The target is a double-stranded DNA-binding protein.

Target sequence: MDNKAEIIQGVDYDVQTTSYGGMTPEQVAELALAKIIHVGENANPLLKEQALAYKDSIRQVLVYYMKQAIKSNHTTVANKLREAGHSELTKLLEV

Starting minibinder sequence: MSEKELMKNFRIWLKELKVMVLSLPFLAGVGTKEEKKRVRKEEKERLRKKAKELGLSEIFDILFN

Here is the predicted structure of the unmutated complex.
Amino acid sequence: MDNKAEIIQGVDYDVQTTSYGGMTPEQVAELALAKIIHVGENANPLLKEQALAYKDSIRQVLVYYMKQAIKSNHTTVANKLREAGHSELTKLLEV
Amino acid sequence: MSEKELMKNFRIWLKELKVMVLSLPFLAGVGTKEEKKRVRKEEKERLRKKAKELGLSEIFDILFN
């Protein structure tokens, strides 16, 4: 169905526009939810309300685990940099 | 390159790495096993090219080799 609301289209404009401003976990979670869970405008109002509430709960879980993924990646990068003699760069990771 | 410039460029590149870490499961999630492998290879190559532009090719090799 063509149920993409104009609201969804307007949400993702910041994430892809700068090479220096990487996406935050919150921004990525919004993009992921838009691709995974689609709530049609013609849905039963009660079902729509429940779906939006579930989407909100899932967003919070996604944000949490995305933050953990970044921390895990930073730890791996820090370990590799230390082993290679680039400990000065690990200060940017602060894991 | 100076230490300050190295840190600045690595900070820039780290943002690109974080984007890949966060987005790759979703970019590859709609495809077959072969499609997922191709997407991961393409993202790795994007990071390699950005590292080269920033003078960080040695760092990239340390992290991905």

All structures and outcomes here are computed predictions of the interface and its quality, and none has been checked by experiment.

## Design 1: F10M/K15H

In the starting binder, F10 rests against the target's L81, L89 and L92, while K15 hydrogen-bonds to the backbone of target Y20. F10M/K15H comes out behind in the prediction, so the start remains the running best. The variant cannot be placed reliably on the target. Methionine may fill the leucine patch less well than an aromatic ring, but either mutation could be responsible.

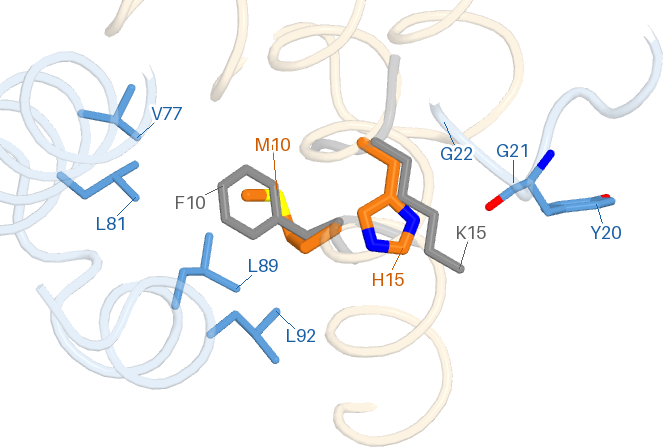
F10M/K15H laid onto the starting pose near target Y20, L81, L89 and L92, with old side chains gray, new ones orange and target residues blue. Here and below, any dashes link polar atoms that lie close in one sampled model; some don't hold up in repeat predictions, and the text doesn't count them.

## Design 2: R11I/K18Y/I62G

Binder R11 touches target L92, K18 touches target H74, and I62 lies against target K80 and A84. The predicted effect of R11I/K18Y/I62G is negative, and it is dropped. No dependable pose emerges. Glycine removes a packing side chain and tends to loosen helices, making I62G a plausible but unproven cause.

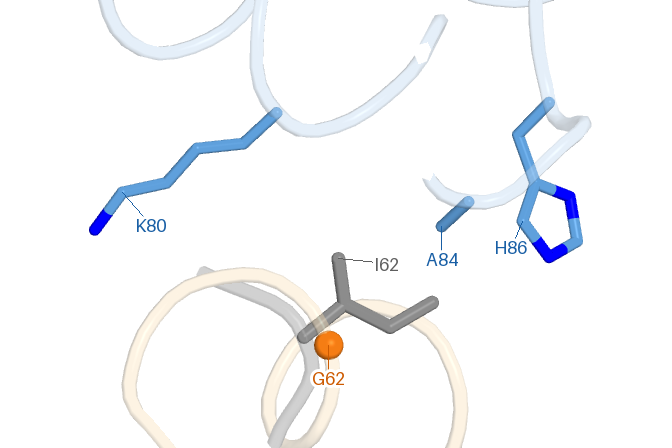
I62G laid onto the earlier pose, beside target K80, A84 and H86.

## Design 3: M7F/I12K/K37E

Binder M7 sits against target L89 and L92, whereas I12 and K37 have no lasting contact with the target. M7F/I12K/K37E is inferior by the score and is set aside. Its placement is uncertain. A rigid ring may fit poorly where methionine can bend, though the two changes in charge could also matter.

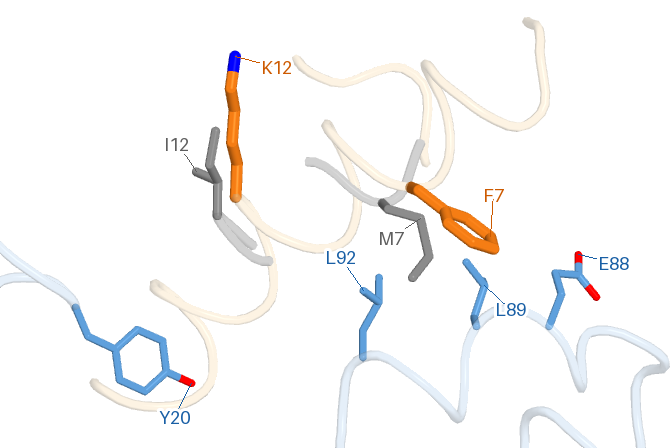
M7F and I12K with target Y20, E88, L89 and L92.

## Design 4: I59W

I59, in the binder's third helix, nestles against target H86 and L89. I59W comes out behind the start in the prediction and is not kept. There is no trustworthy pose to inspect, but since both residues are hydrophobic, tryptophan's size or shape is the likely problem.

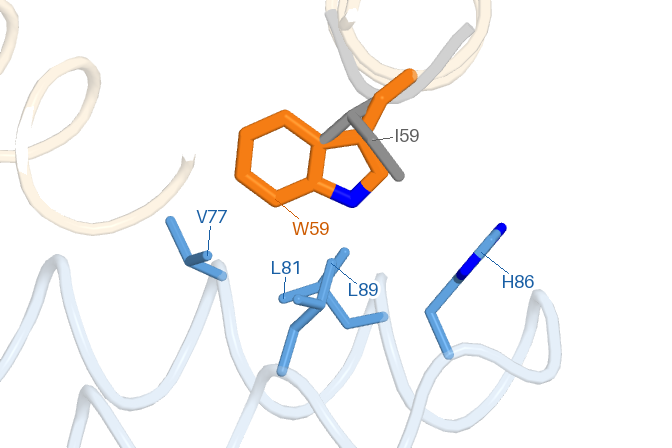
I59W laid onto the earlier pose among target V77, L81, H86 and L89.

## Design 5: S23K/L63I

Binder S23 has no stable target contact. L63 touches target V77, K80 and L81, and its backbone hydrogen-bonds to that lysine. S23K/L63I is superior by the score and becomes the running best.

I63 keeps the hydrogen bond and the contact with target V77, K23 finds no steady partner, and binder F26 loses target M66. These contacts do not explain the gain.

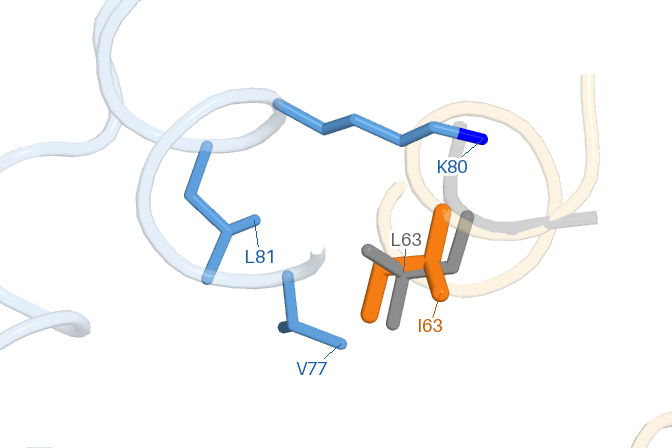
L63I beside target V77, K80 and L81.

## Design 6: L17K/V19S/I59T

In the running best, L17 grazes target N73 and V77, V19 has no regular partner, and I59 fits against target L81, H86 and L89. L17K/V19S/I59T has a strongly negative predicted effect and is discarded. The binding mode is unresolved. Making three hydrophobic side chains polar or charged could weaken both the interface and the binder's own fold.

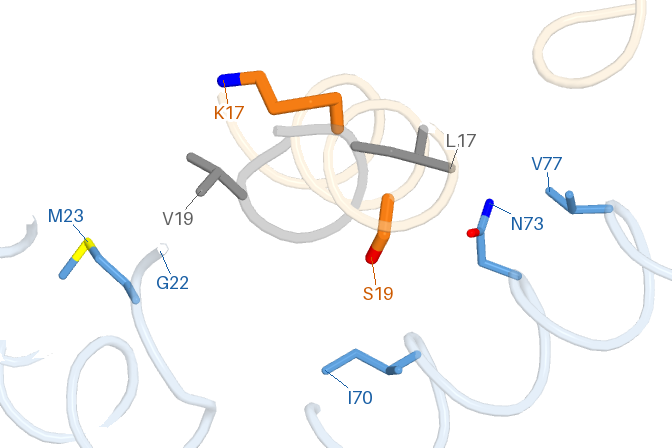
L17K and V19S laid onto the earlier pose near target M23, I70, N73 and V77.

## Design 7: K15Q

Binder K15 now only skims the target's loop at Y20, G21 and G22. K15Q is about level by the score, so the running best keeps lysine. Q15 leans on target Y20 and binder F26 picks up target L31, a reminder that added contacts need not improve a design.

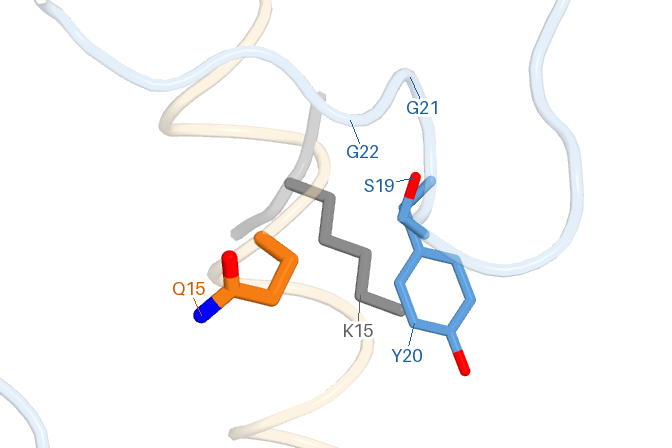
K15Q next to target S19, Y20, G21 and G22.

## Design 8: L14V/K18L

Binder L14 meets target L92 and L93, while K18 holds no steady contact in the running best. L14V/K18L falls far behind in the prediction and is dropped. It yields no reliable pose. Valine is shorter than leucine and less suited to a helix, which may cost packing, but its effect cannot be separated from that of K18L.

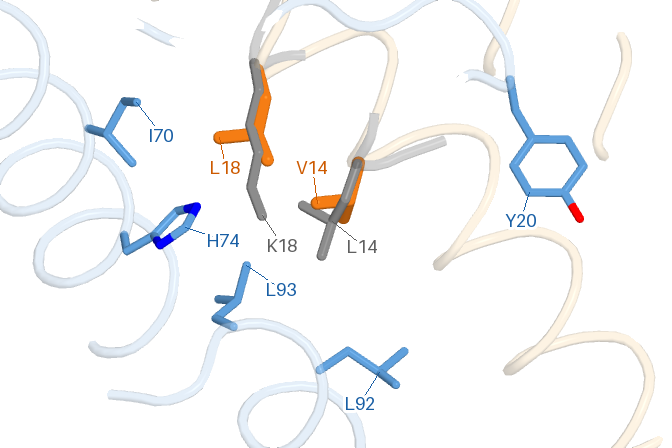
L14V/K18L with target I70, H74, L92 and L93.

## Design 9: M7I

M7I alone replaces the binder methionine that lies on target L89 and L92. The predicted effect is roughly neutral, and M7 stays. The pose shifts, leaving I7 just brushing target E88, L89 and L92, while binder E3 comes against target E88 and binder F26 regains target M66. Those gains may offset the looser local fit.

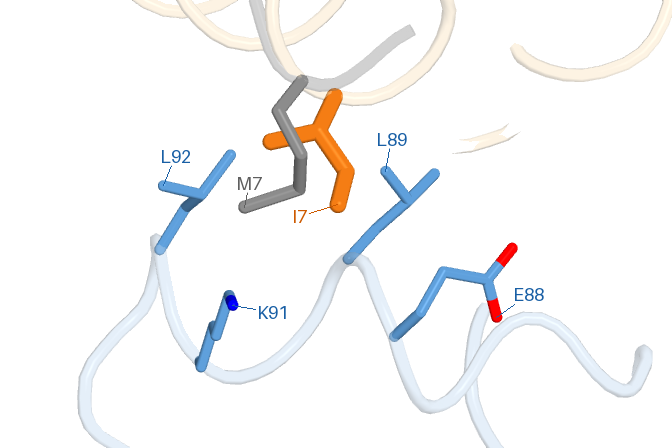
M7I near target E88, L89, K91 and L92.

## Design 10: F10K/L22Y

Binder F10 covers target L81, L89 and L92, and L22 sits among target P25, V28, M66 and I70. By the score, F10K/L22Y is inferior, leaving the running best unchanged. Its pose is uncertain. A charge among leucines and a larger, more polar ring in a hydrophobic pocket are both plausible liabilities.

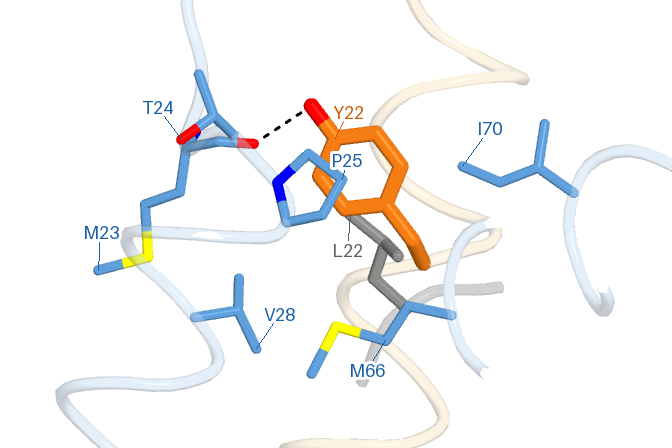
L22Y among target P25, V28, M66 and I70.

## Design 11: M7I/K15E

Binder M7 contacts target L89 and L92, and K15 lightly touches the target's Y20 loop. M7I/K15E comes out about even in the prediction and is not carried forward. I7 holds target L92, E15 has no lasting contact, and binder E3 again reaches target E88. Tolerance of a charge reversal suggests that position 15 contributes little here.

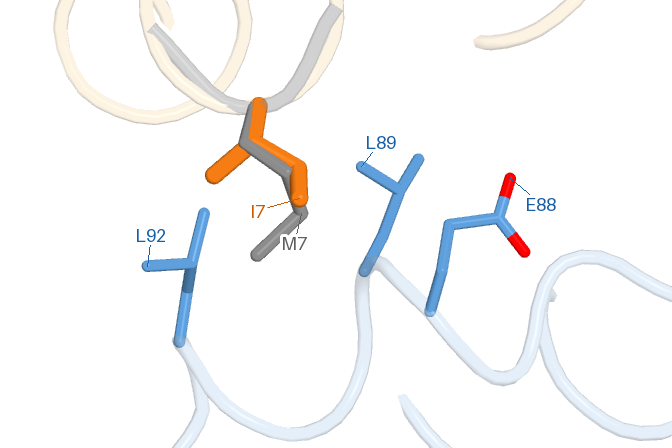
M7I near target E88, L89 and L92, with the old binder laid onto the new pose.

## Design 12: K18Q/L27E

Neither K18 nor L27, both in the binder's first helix, consistently touches the target. The predicted effect of K18Q/L27E is positive, making it the running best.

Q18 hydrogen-bonds to the backbone of target M23 and rests on target I70, while E27 stays unengaged. Binder K23 gains target V28, though binder L14 and V21 lose target L92 and I70, respectively. Glutamine's neutral amide suits an exposed loop backbone and may explain the gain, but L27E could contribute.

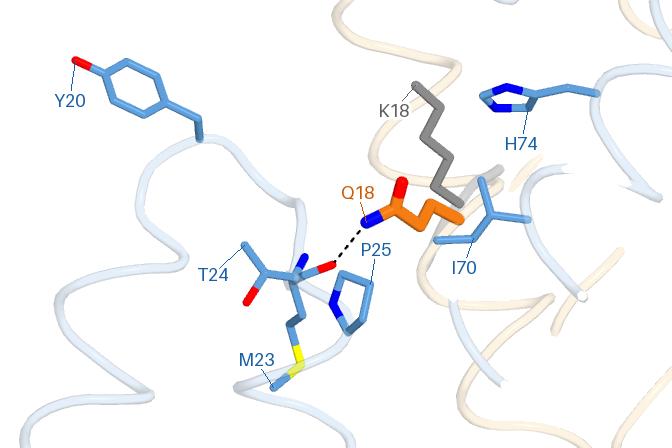
K18Q with target Y20, M23, I70 and H74.

## Design 13: I63D

Binder I63 lies against target V77 and L81, with its backbone hydrogen-bonded to target K80. I63D is far inferior by the score, so isoleucine stays. No convincing pose is found. Despite the nearby lysine, this site seems to need a hydrophobic side chain, probably because burying a carboxylate strips it of water.

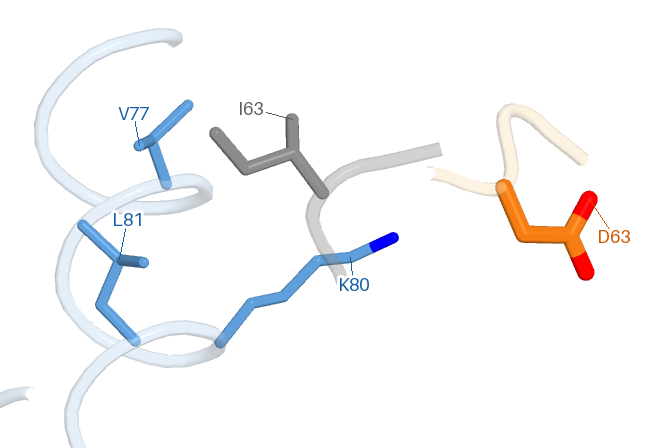
I63D laid onto the earlier pose by target V77, K80 and L81.

## Design 14: L6K/L14M/G29I

Binder L6 touches target L89, L14 touches target L93, and G29 has no stable contact. L6K/L14M/G29I comes out ahead in the prediction, and all three mutations enter the running best.

K6 keeps target L89 and forms a salt bridge with target E88, M14 keeps target L93, and I29 reaches target I36. Binder V21 regains target I70 and binder L22 adds target M23 and T24, while K23 loses target V28. The charge pair and the wider hydrophobic surface may both help, but no mutation is isolated here.

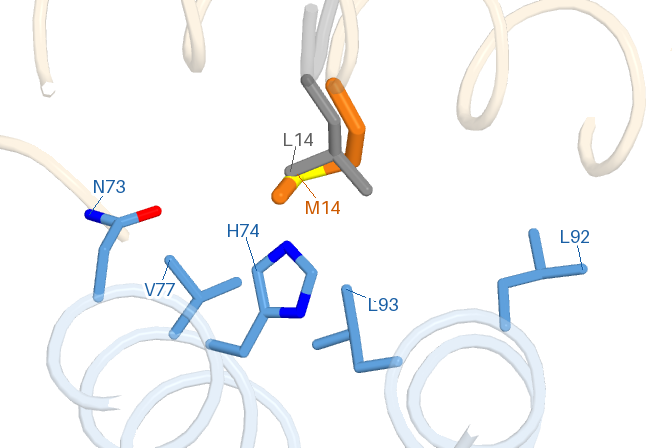
L14M with target N73, H74, V77, L92 and L93.

## Design 15: Q18Y/N65Y

Binder Q18 links the target's M23 backbone and I70, while the terminal N65 has no steady partner. Q18Y/N65Y has a negative predicted effect and is set aside. Y18 instead stacks against target H74 and hydrogen-bonds to it, Y65 grazes target K80, and binder L22 loses target M23 and T24. The new bond probably fails to repay the lost hold on the target's loop.

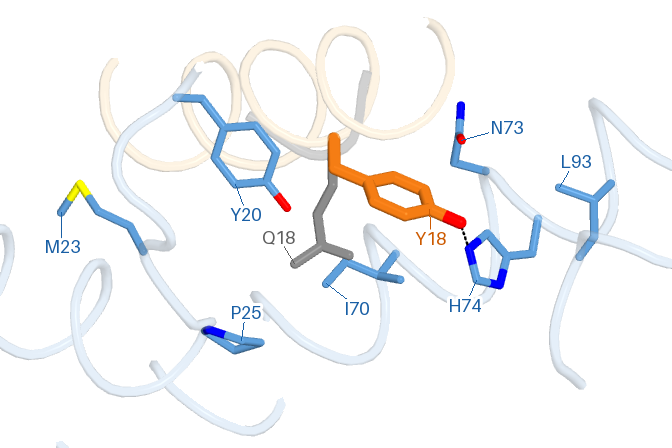
Q18Y among target M23, I70, N73 and H74.

## Design 16: L22T/I63E

Binder L22 is surrounded by target M23, T24, P25, V28, M66 and I70. I63 touches target V77 and bonds through its backbone to target K80. L22T/I63E lands far behind in the prediction and is discarded. It cannot be placed with confidence. Threonine probably underfills the pocket, and glutamate may repeat the trouble with aspartate at position 63.

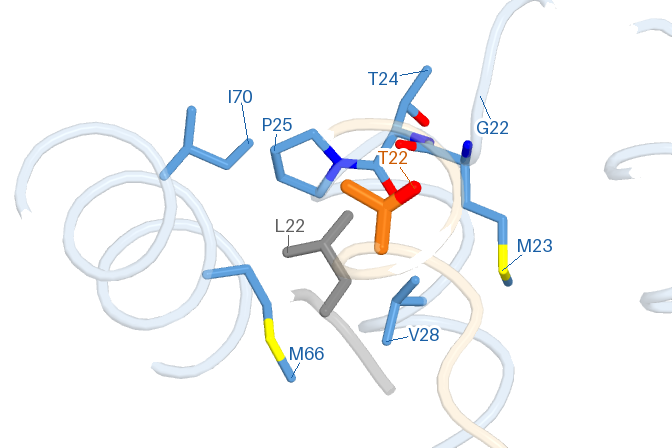
L22T laid onto the earlier pose among target M23, P25, V28, M66 and I70.

## Design 17: M14L

M14L returns leucine to the position where binder M14 touches target L93. It is superior by the score and takes over as the running best. L14 contacts both L92 and L93 of the target, suggesting that its branched tip fits better. Design 14 therefore probably gained despite its methionine.

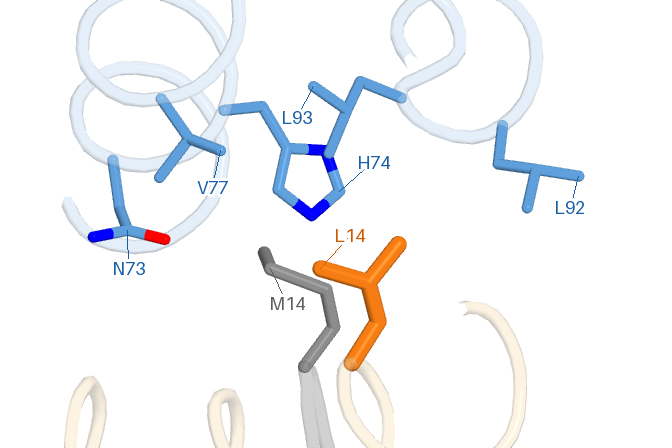
M14L beside target V77, L92 and L93.

## Design 18: V21S/L22F/R48K

Binder V21 sits on target A69, I70 and N73, L22 fills the pocket around target P25, V28 and M66, and R48 has no lasting target contact. The predicted effect of V21S/L22F/R48K is strongly negative, and the running best stands.

S21 trades its packing for a hydrogen bond to target N73, and F22 keeps only target V28, M66 and I70. Binder V19, P25 and F26 lose target M23, M66 and L31, respectively. The larger ring may wedge the helix away, while serine gives up hydrophobic surface.

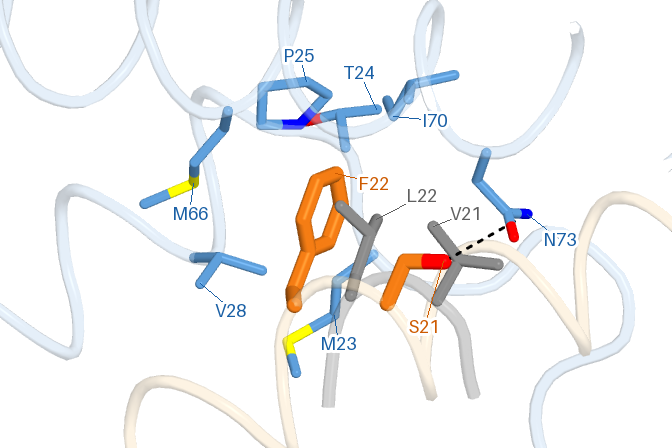
V21S and L22F with target M23, P25, V28, M66, I70 and N73.

## What the predictions favor

Design 17 is the overall best, far superior to the start by the score and with a confidently predicted interface. It carries L6K/K18Q/S23K/L27E/G29I/L63I.

Final sequence: MSEKEKMKNFRIWLKELQVMVLKLPFEAIVGTKEEKKRVRKEEKERLRKKAKELGLSEIFDIIFN

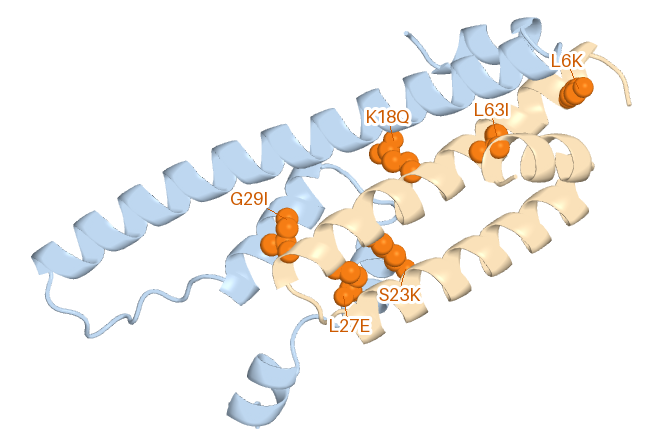
The final complex, with the target pale blue, the binder pale orange and side chains that differ from the start as orange spheres.

The predictions favor a long, closely fitted hydrophobic face on the binder's first helix. M7, F10 and L14 cover the target's L81, L89, L92 and L93, with leucine preferred to methionine at position 14. In the middle, binder V21 and L22 supply modestly sized aliphatic groups around target I70. Further along, binder P25, F26, I29 and V30 spread over target A32, K35, I36, Y65 and their neighbors. On the third helix, isoleucines at 59, 62 and 63 meet the target between V77 and L89.

Polar residues appear favored where they have a partner. Binder Q18 reaches the target's M23 backbone, and binder K6, paired earlier with target E88, hydrogen-bonds to target H86 in the final model. Binder position 15 tolerates glutamine or glutamate, and position 7 accepts isoleucine.

The predictions argue most clearly against tryptophan at binder position 59 and aspartate at 63. With less certainty, because the mutations came in groups, they also disfavor aromatic rings at 7, 18 and 22, replacing F10, and smaller or more polar residues at 14, 21, 22, 59 and 62.